Biochemist: The target is copper resistance protein B from Gammaproteobacteria.

Target sequence: MRKLALILLAAGGGWSSGSLAELNRVYHPYVEQNERELEYGAVWRDVTDDNIMLQRAGLGYAWAEHWFGEIYLLTESITHDNQQYRGYEAEIKWQLSEQGEYWADWGLLFETASADDIHRREVALGLLMEKELTSNWVGTVNLFAEYEFGNDIEDEFETAARAQFRYRYSPVLEPALELYLDDQDWAAGPVLTGVQKISAKTQLRWELGYLFGLNQDTPDNNIRLGIEFEF

Starting binder: MEGYYDMFSAEEDRSPNFGDISEEDAERLYEELYEGLQEIYEEYVRNGGDEEELRRKRRELYRRIKEEIREEAERRR

Here is the predicted structure of the unmutated complex.
Amino acid sequence: MRKLALILLAAGGGWSSGSLAELNRVYHPYVEQNERELEYGAVWRDVTDDNIMLQRAGLGYAWAEHWFGEIYLLTESITHDNQQYRGYEAEIKWQLSEQGEYWADWGLLFETASADDIHRREVALGLLMEKELTSNWVGTVNLFAEYEFGNDIEDEFETAARAQFRYRYSPVLEPALELYLDDQDWAAGPVLTGVQKISAKTQLRWELGYLFGLNQDTPDNNIRLGIEFEF
Amino acid sequence: MEGYYDMFSAEEDRSPNFGDISEEDAERLYEELYEGLQEIYEEYVRNGGDEEELRRKRRELYRRIKEEIREEAERRR
């Protein structure tokens, strides 16, 4: 087990192939039937002499009791350049268990992405686990296996893990600590999250995170913003 | 809504989806949910803090409210 974990952590993953999947968020295994979402996300990263700004906008819908899907458009800019279209991403989440049915709650996430005018493609499978550790503390873990392929691109297999420890201070404010590990990049830091009810039917879910790079291959400072309008 | 802050968020702060019913019915069911959570919290305090019972009752309340929302949405079709 430890040897396999070290091999997976050491396997190379190009930032050129998966920069949009890095440090996105920790996924939760739950689906609310008929939920509709508009999503905006952004991450800013410092790199040597430059800054990278990634943005995404998405539409999501839960078409069945345990099934949710979302499609994203992605843009990117490097210091002083305009935002340029980067590609798209589609995902499907499958809630595997009811909350409390087992010792932890489980879900699956399927992702596909295409970038560089469809020359680069990626598919991913994620295992989502979450557990109420106490009445106020929640732990979440995501494990991903990712496969990249495309025209004139060597096939590449990558793995990633994400973790979140969240404190339920109030519905509108829940601070957390998050950890991101993939084959080359390690990051961790504080994240603030919250849900603001606008009406009985609509709410705004938000997050603001600051993630520190933990190794030489990861940008030292990463600022992430997420906004979801659920209706 | 101070008592609500002492309640545990079921299903990770996700409210039931009210989008398929009228705004008026959504407000009524949301208030019913909130009052139920308050009652569950008060019972939890009275009965010495049984967390497993609290979680079970909260889950049942959310399930019942979701079922009511589904039934109301069916009436509007």
């Amino acid at each position: 087990m430890r040897k396999l974990a070290l091999i997976l952590l050491a396997a190379g993953g190009g930032w050129s192939s998966g920069s949009l999947a890095e440090l996105n968020r920790v996924y939760h295994p739950y689906v609310e039937q008929n939920e509709r979402e508009l999503e905006y996300g952004a991450v800013w990263r410092d790199v040597t002499d430059d800054n990278i700004m990634l943005q995404r906008a998405g539409l999501g819908y839960a078409w069945a009791e345990h099934w949710f899907g979302e499609i994203y458009l992605l843009t990117e800019s490097i210091t002083h350049d305009n935002q340029q279209y980067r590609g798209y991403e589609a995902e499907i989440k499958w809630q595997l268990s009811e909350q409390g049915e087992y010792w932890a709650d489980w879900g699956l996430l399927f992702e596909t992405a295409s970038a560089d005018d469809i020359h680069r493609r990626e598919v991913a499978l994620g295992l989502l686990m979450e557990k109420e550790l106490t009445s106020n503390w929640v732990g979440t873990v995501n494990l991903f296996a990712e496969y990249e392929f495309g025209n004139d691109i060597e096939d590449e297999f990558e793995t990633a893990a994400r973790a979140q420890f969240r404190y339920r201070y109030s519905p509108v404010l829940e601070p957390a600590l998050e950890l991101y590990l993939d084959d080359q990049d390690w990051a961790a830091g504080p994240v603030l999250t919250g849900v603001q009810k606008i009406s009985a039917k609509t709410q705004l879910r938000w997050e603001l995170g600051y993630l520190f790079g933990l190794n030489q291959d990861t940008p030292d400072n990463n600022i992430r913003l997420g906004i979801e309008f659920e209706f | 809504m101070e008592g609500y802050y002492d309640m545990f968020s079921a299903e990770e702060d996700r409210s039931p989806n009210f989008g398929d019913i009228s705004e008026e019915d959504a407000e009524r069911l949301y208030e019913e949910l909130y009052e139920g959570l308050q009652e569950i919290y008060e019972e939890y305090v009275r009965n010495g803090g049984d967390e497993e019972e609290l979680r079970r009752k909260r889950r049942e309340l959310y399930r019942r409210i979701k079922e009511e929302i589904r039934e109301e949405a069916e009436r509007r079709r």

Structural biologist: Every structure and outcome here comes from computation, with no measured affinity behind it.

Biochemist: The first trial is E12->L + R14->Y + R59->Y, in the binder's first helix, the following loop and the third helix. What do the old residues touch?

Structural biologist: That is unknown, since the starting binder cannot be placed reliably. The combination is predicted to be advantageous and becomes the baseline. Y14 rests against target H28 and Y30, and Y59 against target Q99, G100 and E101, while L12 finds no lasting partner. The rings may supply broad packing surfaces, though no edit is tested alone.

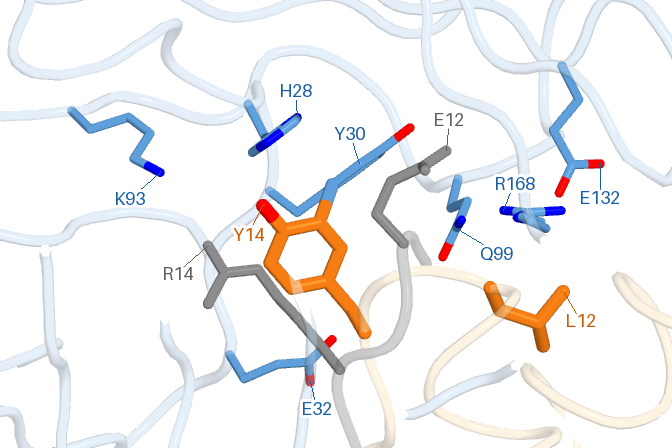
R14->Y and E12->L near target H28, Y30 and R168, with old side chains gray, new ones orange and target residues blue. Dashes in these pictures mark polar contacts in a single prediction; only those that persist from model to model count as bonds in the text.

Biochemist: What about L54->Y, in the third helix?

Structural biologist: L54 only grazes target S135. This edit is predicted to be advantageous, so it stays. Y54 packs against S135, probably helped by its longer reach. The binder shifts, and its Y59 trades contact with target E101 for a hydrogen bond to target E132.

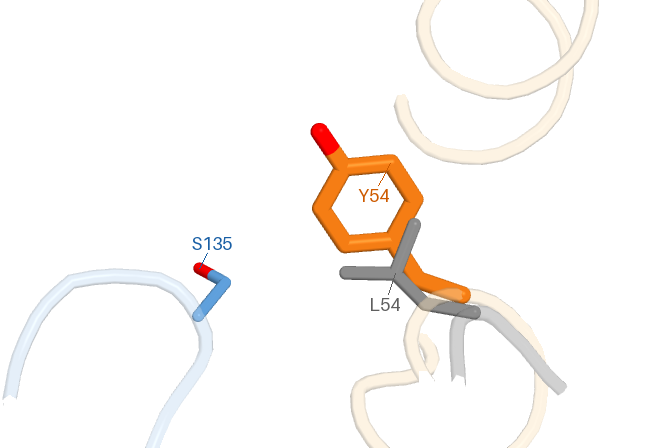
L54->Y beside target S135.

Biochemist: And E68->K, further along that helix?

Structural biologist: E68 has no consistent target partner, yet the charge reversal is predicted to be severely damaging and is dropped. No reliable binding arrangement remains, and the contacts don't explain why.

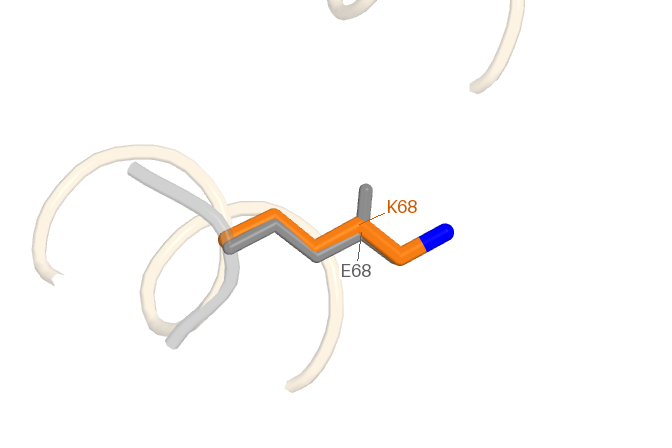
E68->K overlaid on the earlier pose, with no target residue close enough to draw.

Biochemist: Next is S9->L + R58->D + R70->I.

Structural biologist: S9, in the first helix, brushes target P171. In the third, R58 forms a salt bridge with target E132, near the like-charged R168, and R70 forms one with target E65. The set is predicted to be very damaging and is discarded. The binder's placement becomes uncertain, plausibly because positive charges facing target acids are gone.

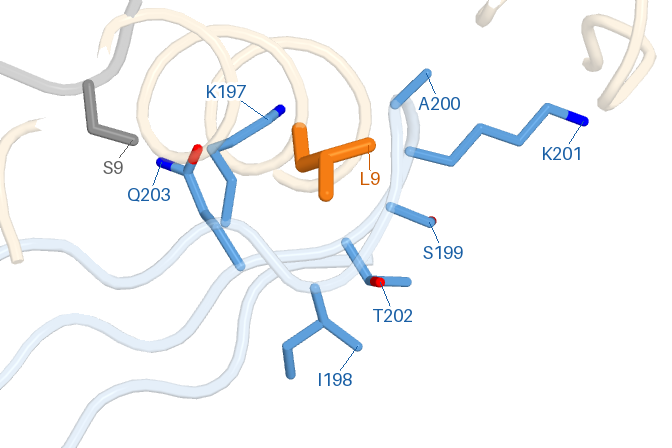
S9->L overlaid on the earlier pose, with target residues K197 through Q203.

Biochemist: How does Y14->R + R70->K + A73->R fare?

Structural biologist: Y14 lies against target Y30 and Q99 and hydrogen-bonds to target E130. R70 pairs with target E65, and A73 has no regular partner. Together the edits are predicted to be advantageous and enter the baseline. R14 packs against target Y30 and E32, though near the positive K93. K70 keeps the salt bridge, and R73 reaches target N34. The binder moves, linking its S15 to target K197 and its E23 to target K201. The wider reach may help, but the credit is shared.

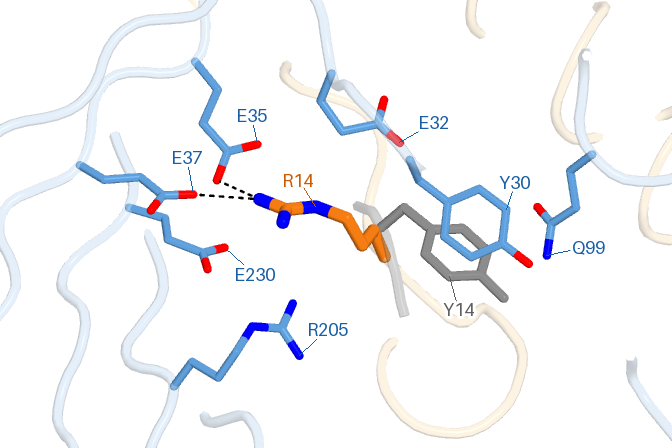
Y14->R near target Y30, E32 and Q99.

Biochemist: Then N17->S + G19->S, both in the binder's loop?

Structural biologist: N17 contacts target N34 and E35, while G19 skims target K201. The pair is predicted to be advantageous and carries forward. S17 stays against E35, and S19 meets N34 and hydrogen-bonds to the backbone of target F231. Small polar side chains may seat the loop better. Binder E51, R55 and Y62 also gain contacts, although S15 loses its hydrogen bond.

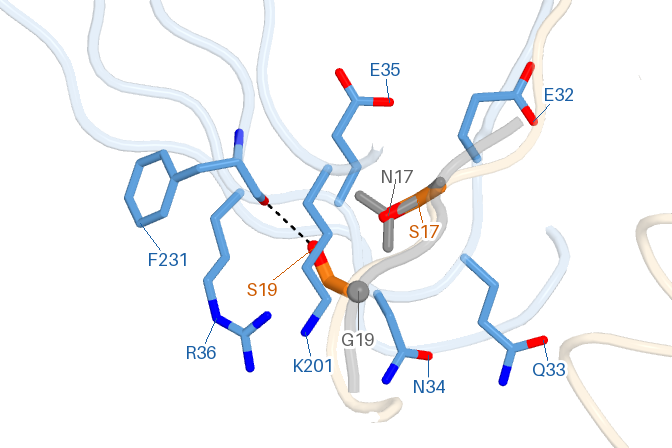
N17->S and G19->S near target N34, E35 and F231.

Biochemist: What happens with D13->E + Y30->L?

Structural biologist: D13, in the first helix, makes salt bridges with target R166 and R168, near the acidic E174. Binder Y30, in the second, rests on target K197 and A200. The result is predicted to be damaging, so the baseline stands. L30 keeps those partners, but E13 loses R168 and approaches target E130, despite a new backbone bond to target R205. The longer acid may fit less well, though the leucine could contribute.

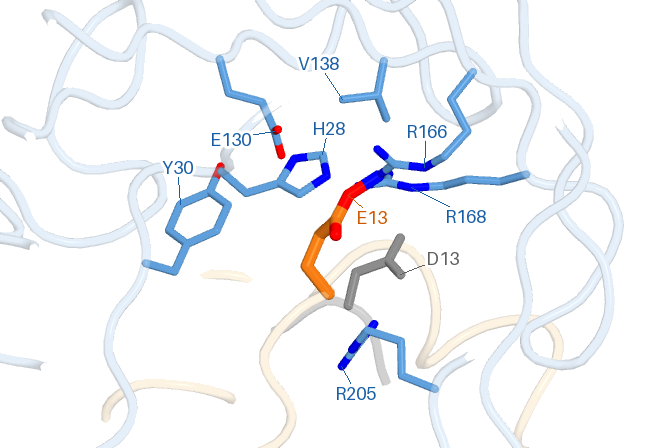
D13->E near target E130, R166, R168 and R205.

Biochemist: And Y5->E + R14->E + F18->W?

Structural biologist: Y5 lies on target P171, R14 now has a salt bridge with target E32, and F18 covers target A200 and K201. The trio is predicted to be highly damaging and is set aside. E5 loses its contact, W18 keeps both partners, and E14 gives up E32 and sits near target E98. Repulsion in this acidic patch is a plausible cause.

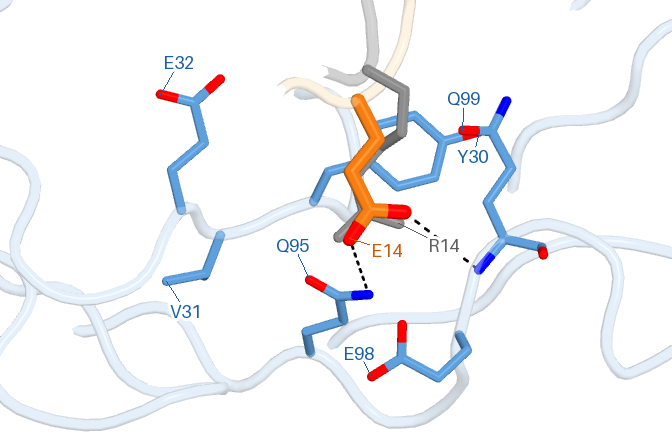
R14->E near target Y30, E32, E98 and Q99.

Biochemist: Consider F18->Y + S19->G + R73->A.

Structural biologist: F18 contacts target A200 and K201, and S19 contacts target N34 and F231. R73 packs against N34 and hydrogen-bonds to the backbone of target Q33. This trial is predicted to be strongly damaging and is not kept. The complex is no longer well defined, perhaps because the side chains flanking N34 are stripped away.

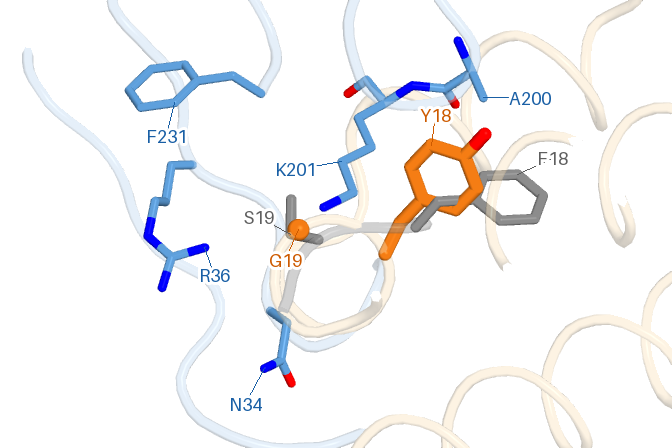
F18->Y and S19->G overlaid on the earlier pose, near target N34, A200, K201 and F231.

Biochemist: What about Y54->F + R58->L?

Structural biologist: Y54 sits against target S135, and R58 pairs with target E132. The edits are predicted to be severely damaging and are rejected. No dependable pose emerges. Leucine cannot make the salt bridge, a likely cost, but the missing tyrosine hydroxyl may also matter.

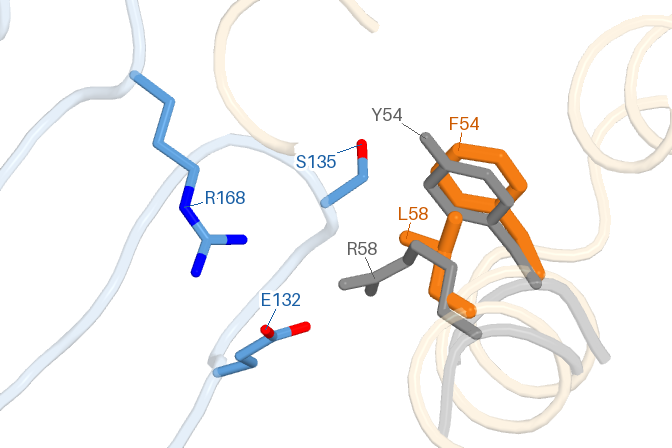
R58->L and Y54->F overlaid on the earlier pose, near target E132, S135 and R168.

Biochemist: And I21->Q, in the loop?

Structural biologist: I21 hydrogen-bonds to target K201 through its own backbone. Glutamine is predicted to be very damaging, so isoleucine stays. That bond survives, but binder R14 switches its salt bridge from target E32 to E130, F18 leaves target A200, and S19 leaves target N34. The hydrophobic side chain may hold the loop in shape.

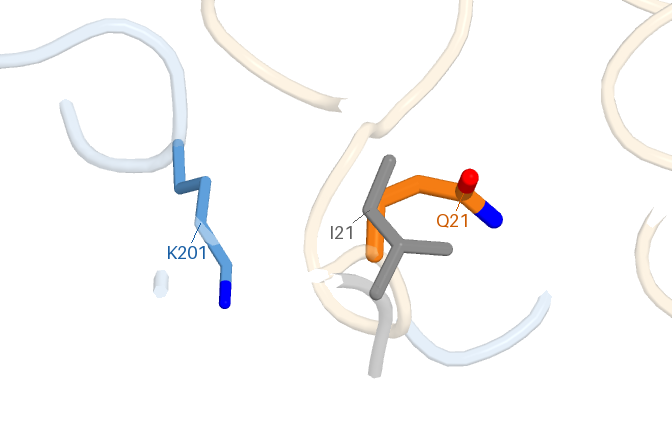
I21->Q beside target K201.

Biochemist: What does R73->L do?

Structural biologist: R73 engages target N34 and the Q33 backbone. Replacing it is predicted to be highly damaging, and the edit is dropped. L73 hardly reaches N34, and the binder shifts, breaking the salt bridges from its R14 and E23. Arginine's length and hydrogen bonding probably anchor this end of the helix.

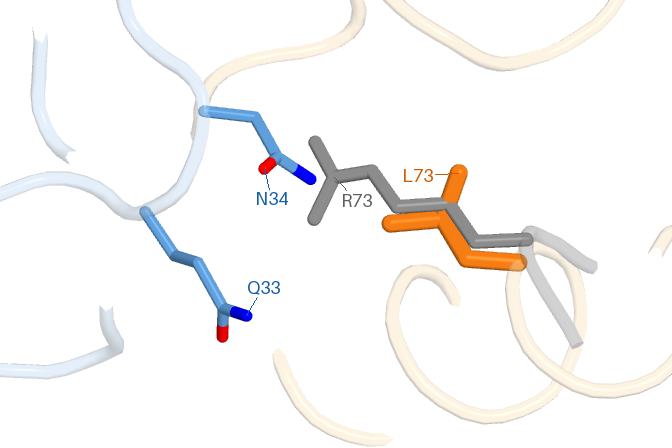
R73->L near target Q33 and N34.

Biochemist: Now take R14->N + R58->Y.

Structural biologist: These arginines pair with target E32 and E132, respectively. The change is predicted to be strongly damaging, leaving the baseline in place. N14 packs against target Y30 and hydrogen-bonds to target Q99, while Y58 has no stable partner. Binder R55 forms a salt bridge with E132, apparently too little to offset the lost charge pairs.

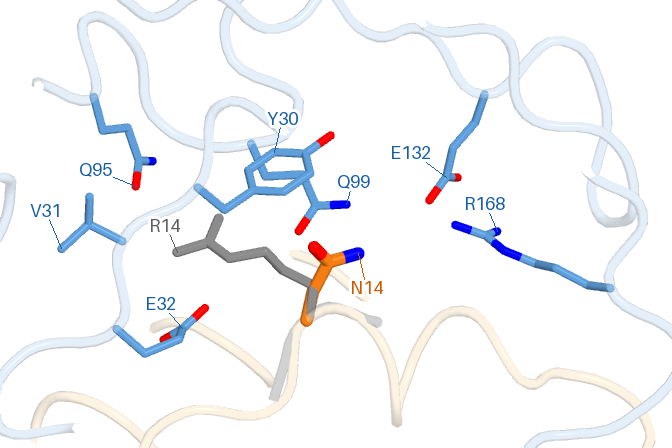
R14->N near target Y30, E32 and Q99.

Biochemist: How about Y5->L?

Structural biologist: Y5 packs against target P171. Leucine is predicted to be tolerated, with no clear gain, so it isn't adopted. L5 makes no lasting contact, suggesting that this packing contributes little.

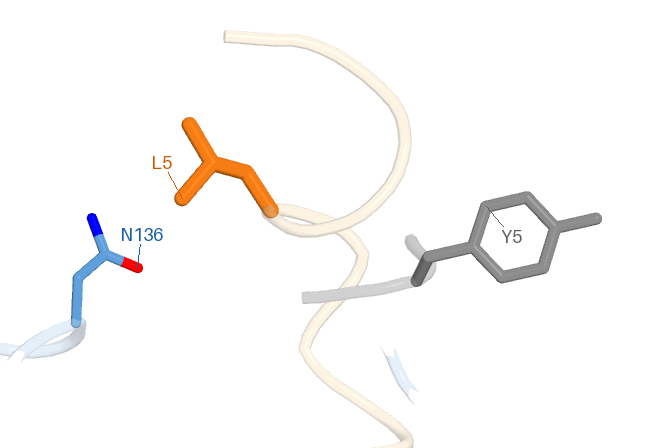
Y5->L near target N136, with the old binder overlaid on the new pose.

Biochemist: And L12->D?

Structural biologist: L12 lightly touches target V195 and R205. Aspartate is likewise predicted to be tolerated, and the baseline is unchanged. D12 merely brushes target R168, and binder R55 and Y62 lose some contacts. Position 12 seems peripheral.

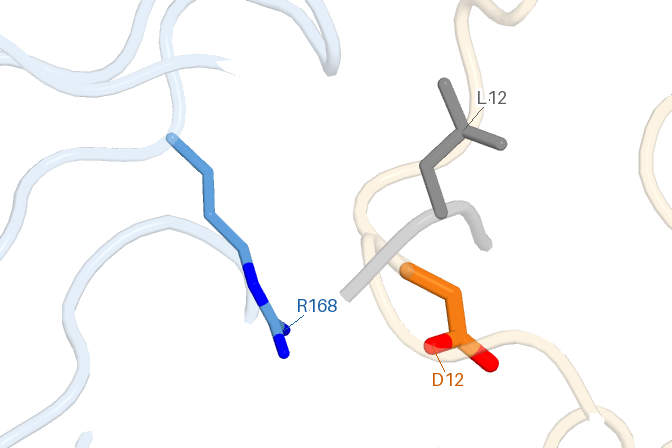
L12->D near target R168, with the old binder overlaid on the new pose.

Biochemist: What of E51->G, in the third helix?

Structural biologist: E51 contacts target T134 and S135, hydrogen-bonding to the latter's backbone. Glycine is predicted to be tolerated, making little difference, and is not carried forward. G51 only skims S135, but binder R55 now meets T134, which may compensate.

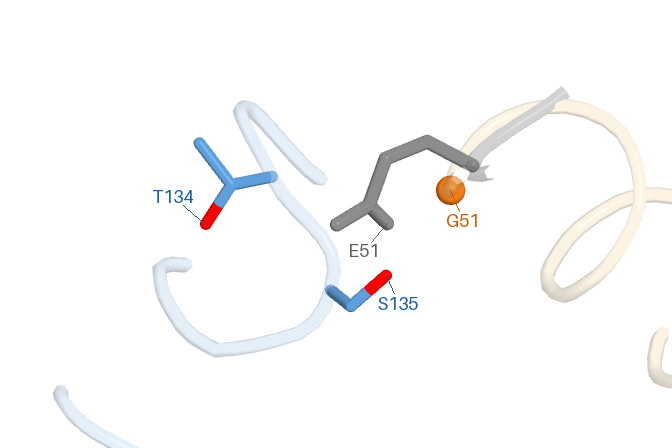
E51->G beside target T134 and S135.

Biochemist: And F18->V + R73->K?

Structural biologist: F18 spans target A200 and K201, and R73 holds target Q33 and N34. The pair is predicted to be severely damaging and is discarded. V18 retains only K201, and K73 loses the hydrogen bond, just grazing its partners. Positive charge alone may not suffice at 73, though the smaller residue at 18 could share the blame.

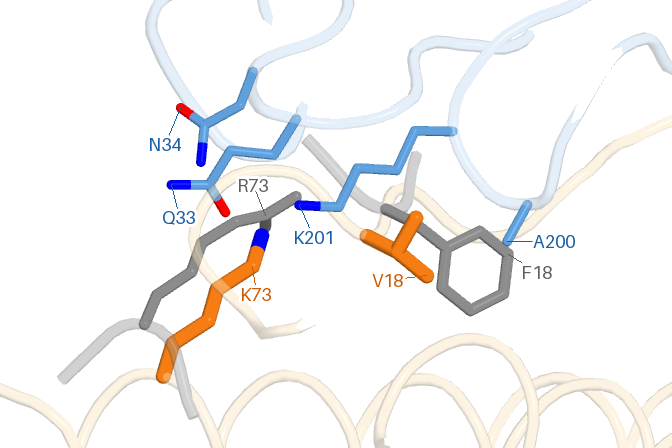
F18->V and R73->K near target Q33, N34, A200 and K201.

Biochemist: Which design is best overall?

Structural biologist: The baseline from the sixth trial, predicted to be far better than the start, with a confidently modelled interface. It carries E12->L + N17->S + G19->S + L54->Y + R59->Y + R70->K + A73->R, with R14 restored.

Final binder: MEGYYDMFSAELDRSPSFSDISEEDAERLYEELYEGLQEIYEEYVRNGGDEEEYRRKRYELYRRIKEEIKEERERRR

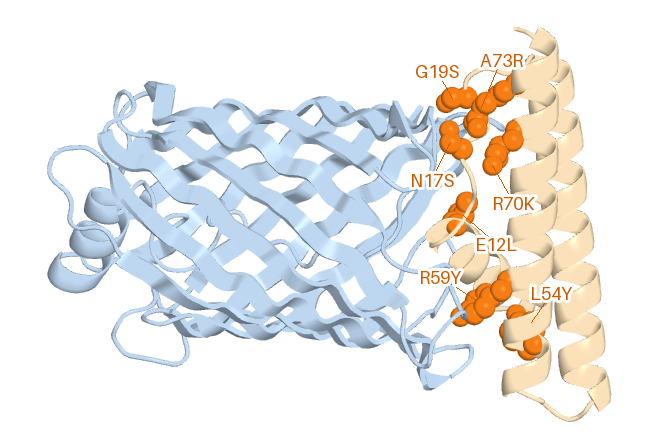
The whole final complex, with the target pale blue, the binder pale orange and side chains that differ from the start as orange spheres.

Biochemist: So what does this target want from a binder?

Structural biologist: Single edits show that the predictions favor tyrosine at binder position 54 against target S135, arginine at 73 by target Q33 and N34, and isoleucine at 21 in the loop.

Combined edits suggest, less firmly, positive side chains at 14, 58 and 70, facing target E32, E132 and E65, and a short acid at 13, facing target R166 and R168. They also favor serines at 17 and 19 by target E35 and N34, phenylalanine at 18 over target A200 and K201, and tyrosine at 59 against target Q99 and G100.

Binder positions 5, 12 and 51 each accept the single edit tried. The predictions argue against removing those charge pairs, shortening R73, putting polar glutamine at 21, or placing lysine at 68.